Biochemist: The target is a DUF559 domain-containing protein from Gammaproteobacteria: MENSKQLRKQMTPEEFRLWYLLRGRRFFGYKFRRQMPIGPYVADFACFKAKLIIELDGGQHQSKEKYDSRRTEFLHTNGWEVVRFWNNEFTSQEEEVLTVILQKLQSLMPSP

The starting binder is a nanobody, numbered sequentially along its chain: EVQLVESGGGVVQPGRSLRLSCAASGFTFSNYAMHWVRQAPGKGLEWIGNIGSRGFASYNPSLKSLVTISRDDSTNTLYLQMNSLRAEDTAIYYCARNSDPRLYYGLSTKGLAYWGKGTLVTVSS

Computed backbone of the complex, before any changes:
């Protein structure tokens, strides 16, 4: 069914905006993947070379899986750093959020 | 019992540098992201930055050129180096720890479960 496939790919407005900014190496040449499988879990936005995962948090509408400490432990044990931003912070302070993401990328991987 | 104790505050002249320390105890320090937050008189909390368990820092962009965060896991100590201090940097400075050892929010003081009592920095001629 077309709707089921579209619903599985549907992003929040904030996720759509962030992906638009990250995709295709648009963000300072760093390669991000969306919905990246990592073991039994899926990362929203991941830069594999830096081992950095970025997630946007909508609060009560957020997946319960993302608050599971077992997921966080698995990702960390496999070398991933997970940084989250609240949706409203991303919307109201987009440039600041992007700057923090760049700082983390540069610290983890000095060149793309 | 989780304890965070800030030190190194005091009165400094504009243009000078100051290094704050945060002594941590009661938990495995190396497992946690650690944060610096400040509160100027009459203002809300301002996130300064954090340093992850792997030793990588990020900063509030408005403060990036002024501050450096570091950690020493062998002494369970978090540091904040502040340079070119201005009167507007007068504040109580807090160190803080996430509730979750491996997950943290950027730009936000939400989710910081443990706080020190703070150390006052006054920038005055």

Structural biologist: Every structure and outcome here comes from a computed prediction, with no assay behind it.

Biochemist: What does Arg102Tyr do in the binder's CDR3?

Structural biologist: It gives a large predicted gain, and this mutant becomes the parent. Arginine forms a salt bridge with target Glu73 and a hydrogen bond with target His76. Tyrosine simply rests against both, and binder Ser53 also loses its bond to that histidine. I infer that this helical patch suits a broad ring better than a flexible, charged chain.

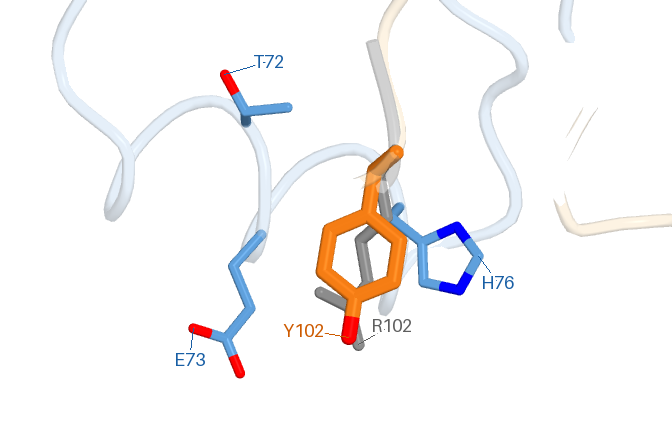
Arg102Tyr beside target Thr72, Glu73 and His76, with the old side chain in gray, the new one in orange and target residues in blue. In every panel, a dashed line is a polar contact in that particular model; the text follows the consensus of the predictions, so the two can differ.

Biochemist: And Gly106Thr, further along that loop?

Structural biologist: It is predicted to be tolerated, without benefit, so the parent keeps glycine. The backbone hydrogen bond with target Arg84 survives. Threonine adds packing against target Phe85 and Val100, but binder Trp47 loses touch with that valine, so the changes may cancel.

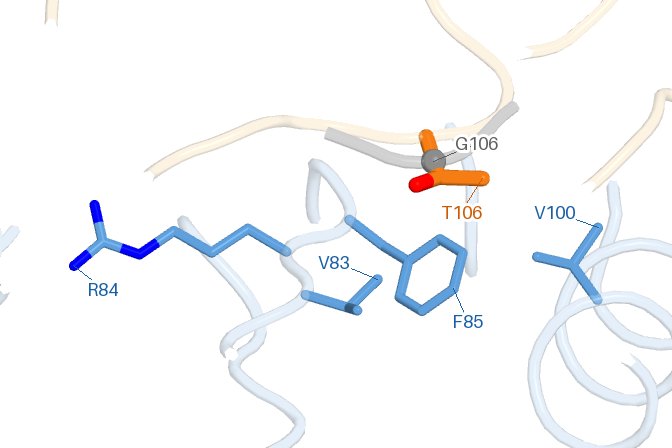
Gly106Thr with target Val83, Arg84, Phe85 and Val100.

Biochemist: How does Gly52Arg fare in CDR2?

Structural biologist: It ranks far worse. Glycine only grazes target Glu81 and Lys104, whereas arginine makes a salt bridge to the glutamate. Meanwhile, binder Arg54 loses its hold on target His76. Fitting in a long side chain may disturb the loop at a cost the new charge pair cannot repay.

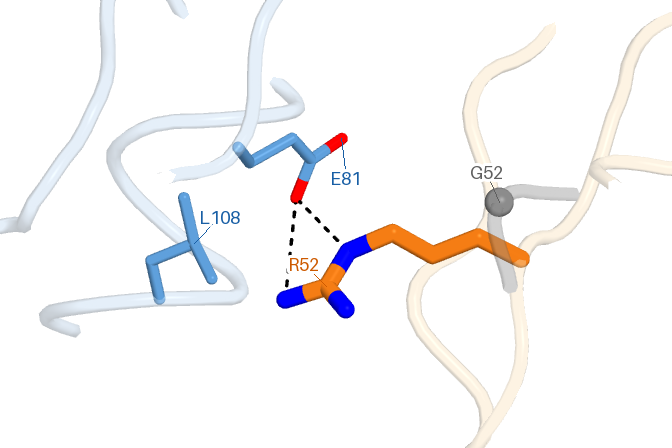
Gly52Arg with target Glu81 and Leu108.

Biochemist: What about exchanging aromatics in CDR3, with Tyr104Trp?

Structural biologist: The modelled interaction gets much weaker. Tyrosine lies against target Glu81, Val83 and Lys104 and hydrogen-bonds to both charged residues. Tryptophan keeps the backbone bond to target Arg84 but loses both side-chain bonds, while binder Trp47 and Ser58 lose packing on the target helix. The larger ring may be too bulky here.

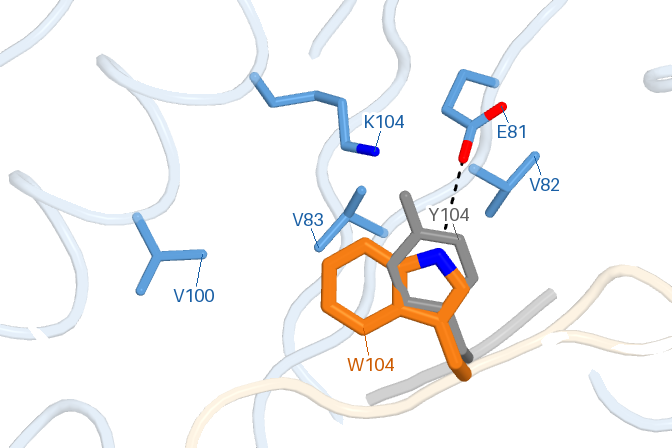
Tyr104Trp among target Glu81, Val83, Val100 and Lys104.

Biochemist: Suppose Met34Ile in CDR1, Arg54Gly in CDR2 and Lys110Asp in CDR3 come together?

Structural biologist: That is a large predicted loss. Binder position 34 has no consistent contact either way. Glycine gives up the arginine's contacts with target His76 and Gly79. Aspartate stays against target Trp86 and adds a hydrogen bond to it, but binder Ser108 loses its bond to target Glu89. This mutant cannot tell us which mutation is responsible.

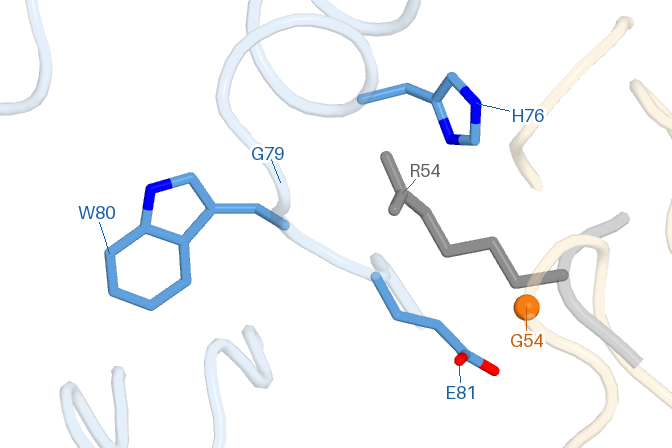
Arg54Gly with target His76, Gly79, Trp80 and Glu81.

Biochemist: And Ser58Ala in CDR2, with Leu103Val and Tyr104Thr in CDR3?

Structural biologist: The mutant ranks level with the parent, which stays. Alanine preserves the packing against target Gln103 and Lys104, and valine that against target Thr72, Val82 and Arg84. Threonine loses the tyrosine's side-chain contacts, but its backbone pairs with target Val82 as well as Arg84. So the tyrosine's hydroxyl is dispensable, at least in this combination.

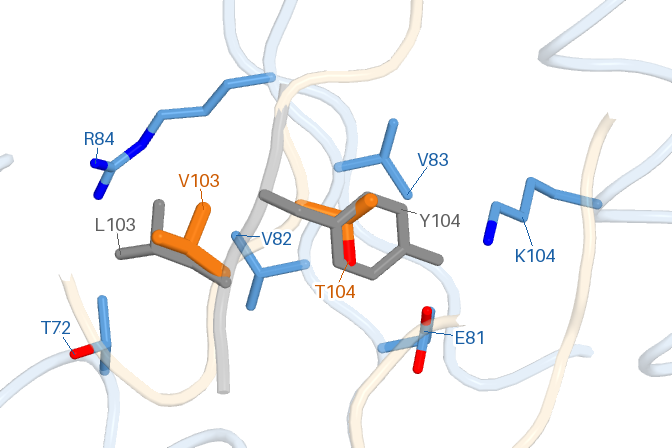
Tyr104Thr and Leu103Val with target Thr72, Glu81, Val82, Arg84 and Lys104.

Biochemist: What happens with Tyr59Gln in CDR2?

Structural biologist: There is no appreciable predicted change, and tyrosine is retained. Both residues hydrogen-bond to target Gln103 through their backbone, which probably explains why the side chain matters little.

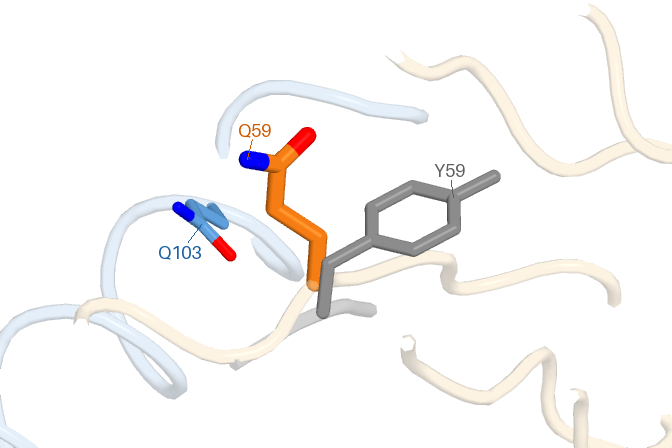
Tyr59Gln beside target Gln103.

Biochemist: How does CDR3 respond to Lys110Phe?

Structural biologist: That is predicted to be very damaging. Lysine and phenylalanine both lean on target Trp86, so the contacts do not explain the loss.

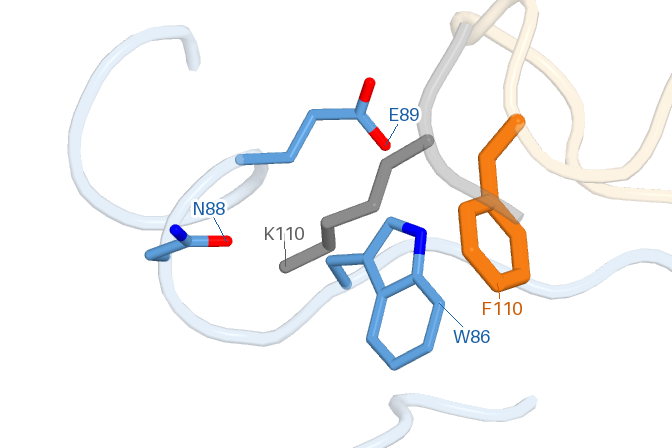
Lys110Phe with target Trp86, Asn88 and Glu89.

Biochemist: And removing that side chain, with Lys110Gly?

Structural biologist: It ranks worse, though by less than phenylalanine. Glycine hardly reaches target Trp86. Lost packing may contribute, but phenylalanine keeps that contact and still loses, so I suspect lysine's charge or flexible shape also matters.

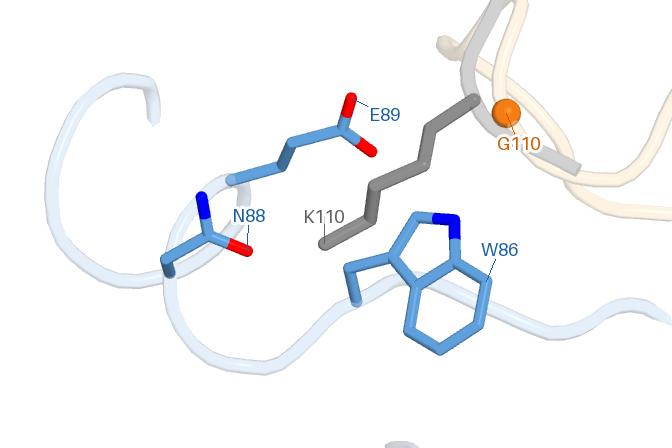
Lys110Gly with target Trp86, Asn88 and Glu89.

Biochemist: What does a polar residue do earlier in CDR3, with Leu103Gln?

Structural biologist: The modelled interaction stays about as strong, and the parent is unchanged. Glutamine covers target Thr72, Val82 and Arg84 as leucine does, and binder Tyr104 gains a backbone bond with that valine. This position does not seem to need a hydrophobic side chain.

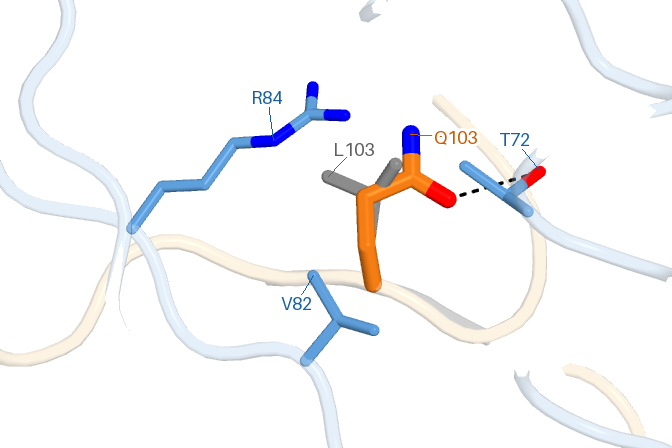
Leu103Gln against target Thr72, Val82 and Arg84.

Biochemist: What about Ser108Arg, in the same loop?

Structural biologist: A large predicted loss follows. Serine's hydrogen bond to target Glu89 gives way to a salt bridge with target Glu96. A short polar group may fit this spot better, and a salt bridge has to repay the cost of desolvating and immobilizing arginine.

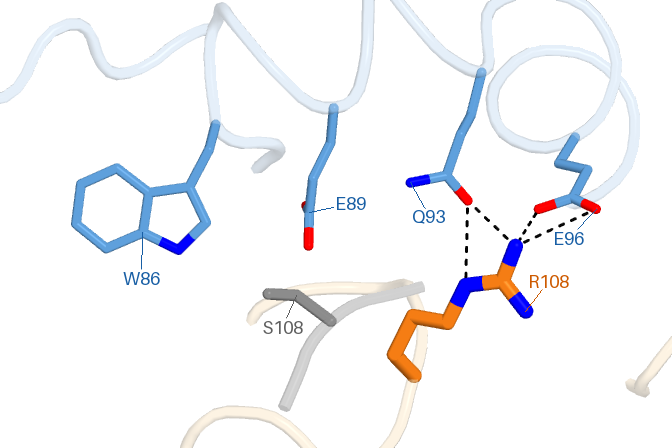
Ser108Arg with target Trp86, Glu89, Gln93 and Glu96.

Biochemist: Back in CDR2, how does Phe56Val compare?

Structural biologist: It is predicted to be advantageous and joins Arg102Tyr in the parent. Phenylalanine touches target Ser107 and Leu108, while valine sits against target Glu81, Lys104 and Leu108. The backbone bond to target Lys104 persists, and binder Ser58 gains a hydrogen bond to that lysine. The compact, branched side chain may let the loop settle more snugly.

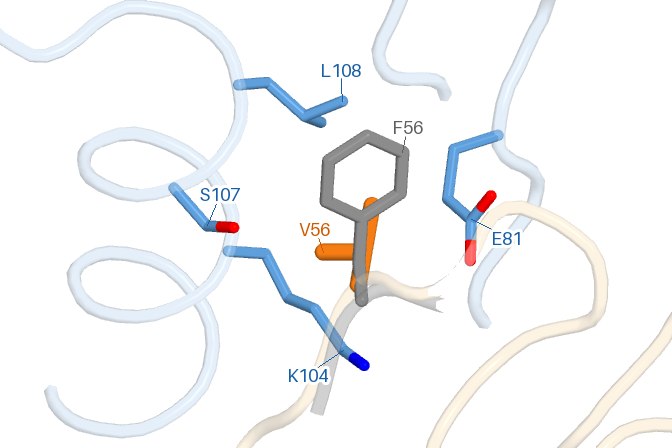
Phe56Val with target Glu81, Lys104, Ser107 and Leu108.

Biochemist: What if Arg54Tyr and Tyr59Phe in CDR2 accompany Tyr104Arg in CDR3?

Structural biologist: The mutant ranks far worse. Binder Tyr54 keeps the contacts with target His76 but loses target Gly79, and binder Phe59 keeps its backbone bond. Binder Arg104 makes a salt bridge with target Glu81, but loses the ring's packing and brings positive charge close to target Lys104. Repulsion is a plausible cause, though the mutations are not separated.

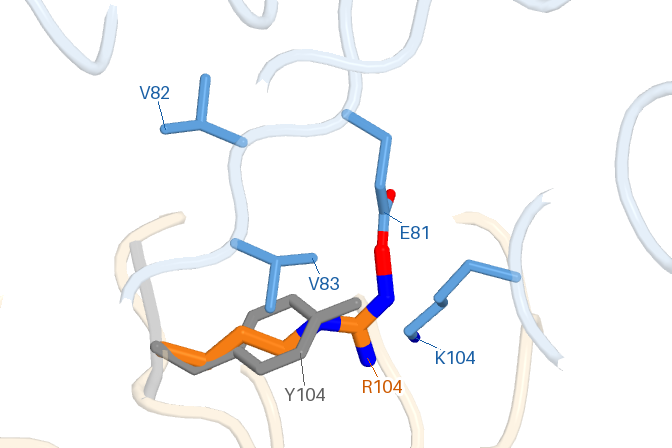
Tyr104Arg with target Glu81, Val82, Val83 and Lys104.

Biochemist: And Tyr104Met by itself?

Structural biologist: It is predicted to be tolerated, with no gain, so tyrosine stays. Methionine loses the side-chain hydrogen bonds but still lies against target Glu81 and Lys104, and its backbone still pairs with target Arg84. That suggests tryptophan's problem is its size or shape more than the missing hydroxyl.

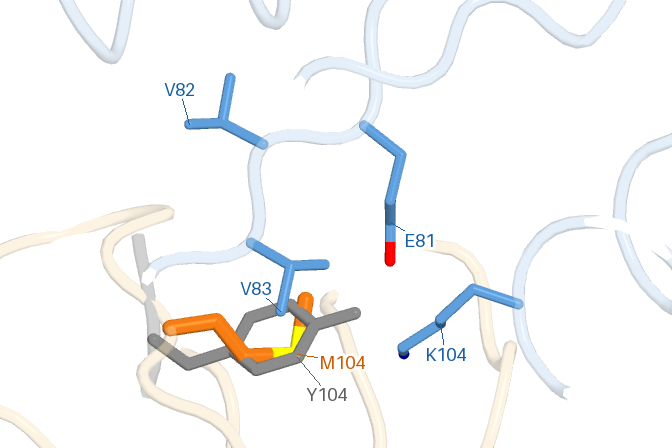
Tyr104Met with target Glu81, Val82, Val83 and Lys104.

Biochemist: How do Arg54Leu and Tyr59Arg in CDR2 fare with Gly106Lys in CDR3?

Structural biologist: Together they bring a large predicted loss. In the parent, these positions touch target His76 and Gly79, Gln103, and Arg84, respectively. The mutant cannot be placed reliably on the target, so there are no new contacts to interpret. Lysine might crowd the backbone pairing, but that is a guess.

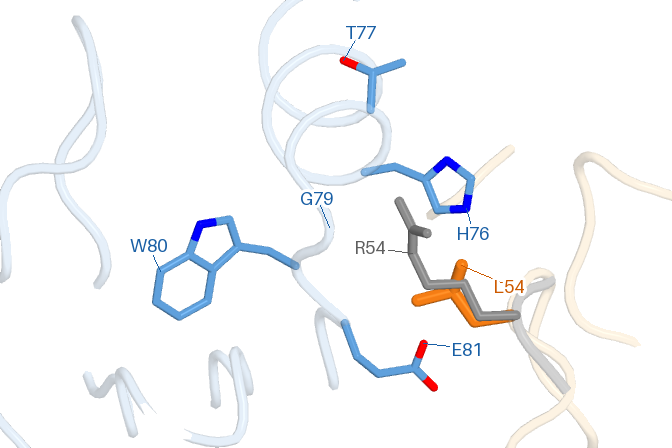
Arg54Leu with target His76, Gly79, Trp80 and Glu81.

Biochemist: What does Lys110Trp do in CDR3?

Structural biologist: The modelled interaction gets weaker. Despite its size, the new ring only brushes target Trp86, where lysine lies against it. As with phenylalanine, offering an aromatic partner to that tryptophan does not appear to replace what lysine provides.

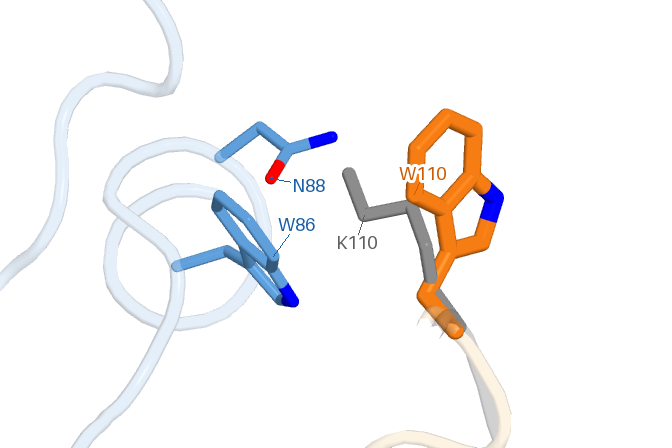
Lys110Trp with target Trp86 and Asn88.

Biochemist: And Tyr102Arg, restoring the starting residue?

Structural biologist: It ranks worse, so the parent keeps tyrosine. Arginine recovers the salt bridge with target Glu73 and the hydrogen bond with target His76, replacing a ring that spans those two and target Thr72. The exchange favors tyrosine in both directions, supporting the idea that packing is worth more here than polar bonds.

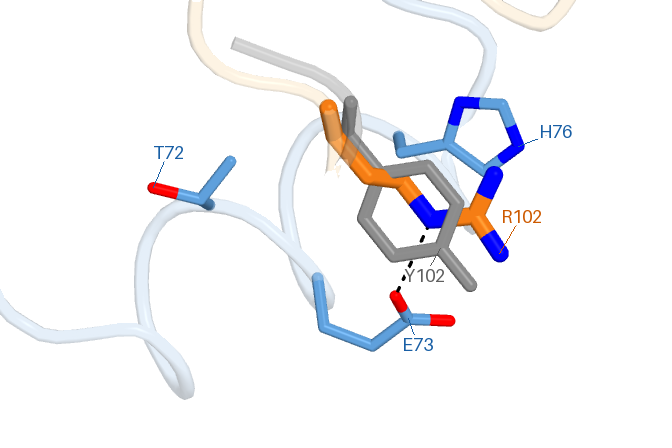
Tyr102Arg with target Thr72, Glu73 and His76.

Biochemist: What about Ala57Asp in CDR2, with Leu103Ala and Tyr105His in CDR3?

Structural biologist: That is a predicted gain, and all three are carried forward. Binder position 57 only skims the helix around target Lys104, before and after. Binder Ala103 keeps target Thr72 and Val82 but no longer reaches target Arg84. Histidine, like tyrosine, hydrogen-bonds to target Asp57 and nestles against it and target Arg84, Phe85 and Trp86. Nearby, binder Tyr104 adds a backbone bond with target Val82, and binder Ser108 a hydrogen bond to target Trp86. Smaller side chains may seat CDR3 better, but no single mutation can take the credit.

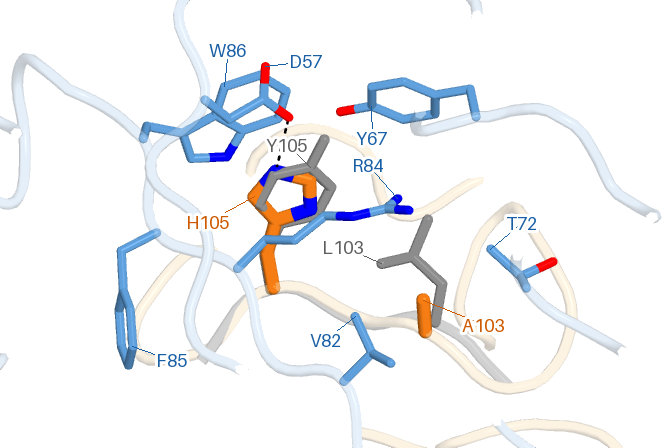
Tyr105His and Leu103Ala with target Asp57, Thr72, Val82, Arg84, Phe85 and Trp86.

Biochemist: Which design ranks best overall?

Structural biologist: The one carrying Phe56Val, Ala57Asp, Arg102Tyr, Leu103Ala and Tyr105His. It ranks far better than the start, and its interface is predicted with confidence: EVQLVESGGGVVQPGRSLRLSCAASGFTFSNYAMHWVRQAPGKGLEWIGNIGSRGVDSYNPSLKSLVTISRDDSTNTLYLQMNSLRAEDTAIYYCARNSDPYAYHGLSTKGLAYWGKGTLVTVSS

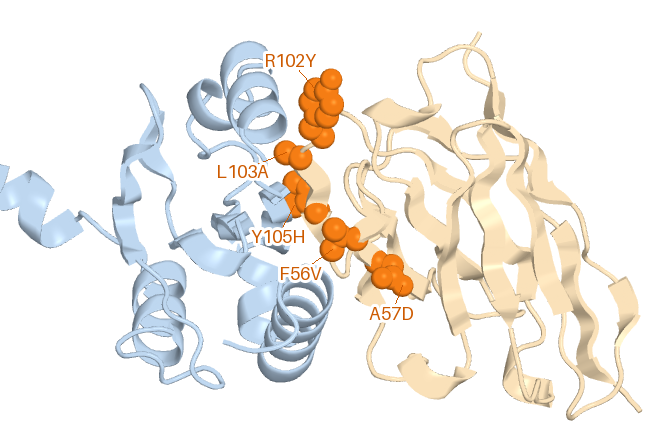
The whole final complex, with the target in pale blue, the binder in pale orange and side chains that differ from the start as orange spheres.

Biochemist: So what does this target want from a binder?

Structural biologist: The predictions favor a CDR3 whose backbone, at positions 104 and 106, pairs with the target strand at Val82 and Arg84. Around that, they favor binder Tyr102 against target Glu73 and His76, a short polar Ser108 near target Glu89, and Lys110 along target Trp86. A hydrogen-bonding ring at binder position 105 reaches target Asp57, and binder Leu107 covers target Val97 and Val100. In CDR2, they favor a compact Val56 beside target Lys104 and Leu108, with binder Arg54 reaching target His76 and Glu81.

Binder positions 59 and 103 look permissive, 104 accepts methionine and 106 accepts threonine. The predictions argue against tryptophan at 104, against replacing Lys110 with glycine or an aromatic, and against arginine at 52, 102, 108 and possibly 104. Each of those arginines makes a salt bridge in a mutant that ranks worse, so fit appears to matter more here than pairing with the target's acidic residues.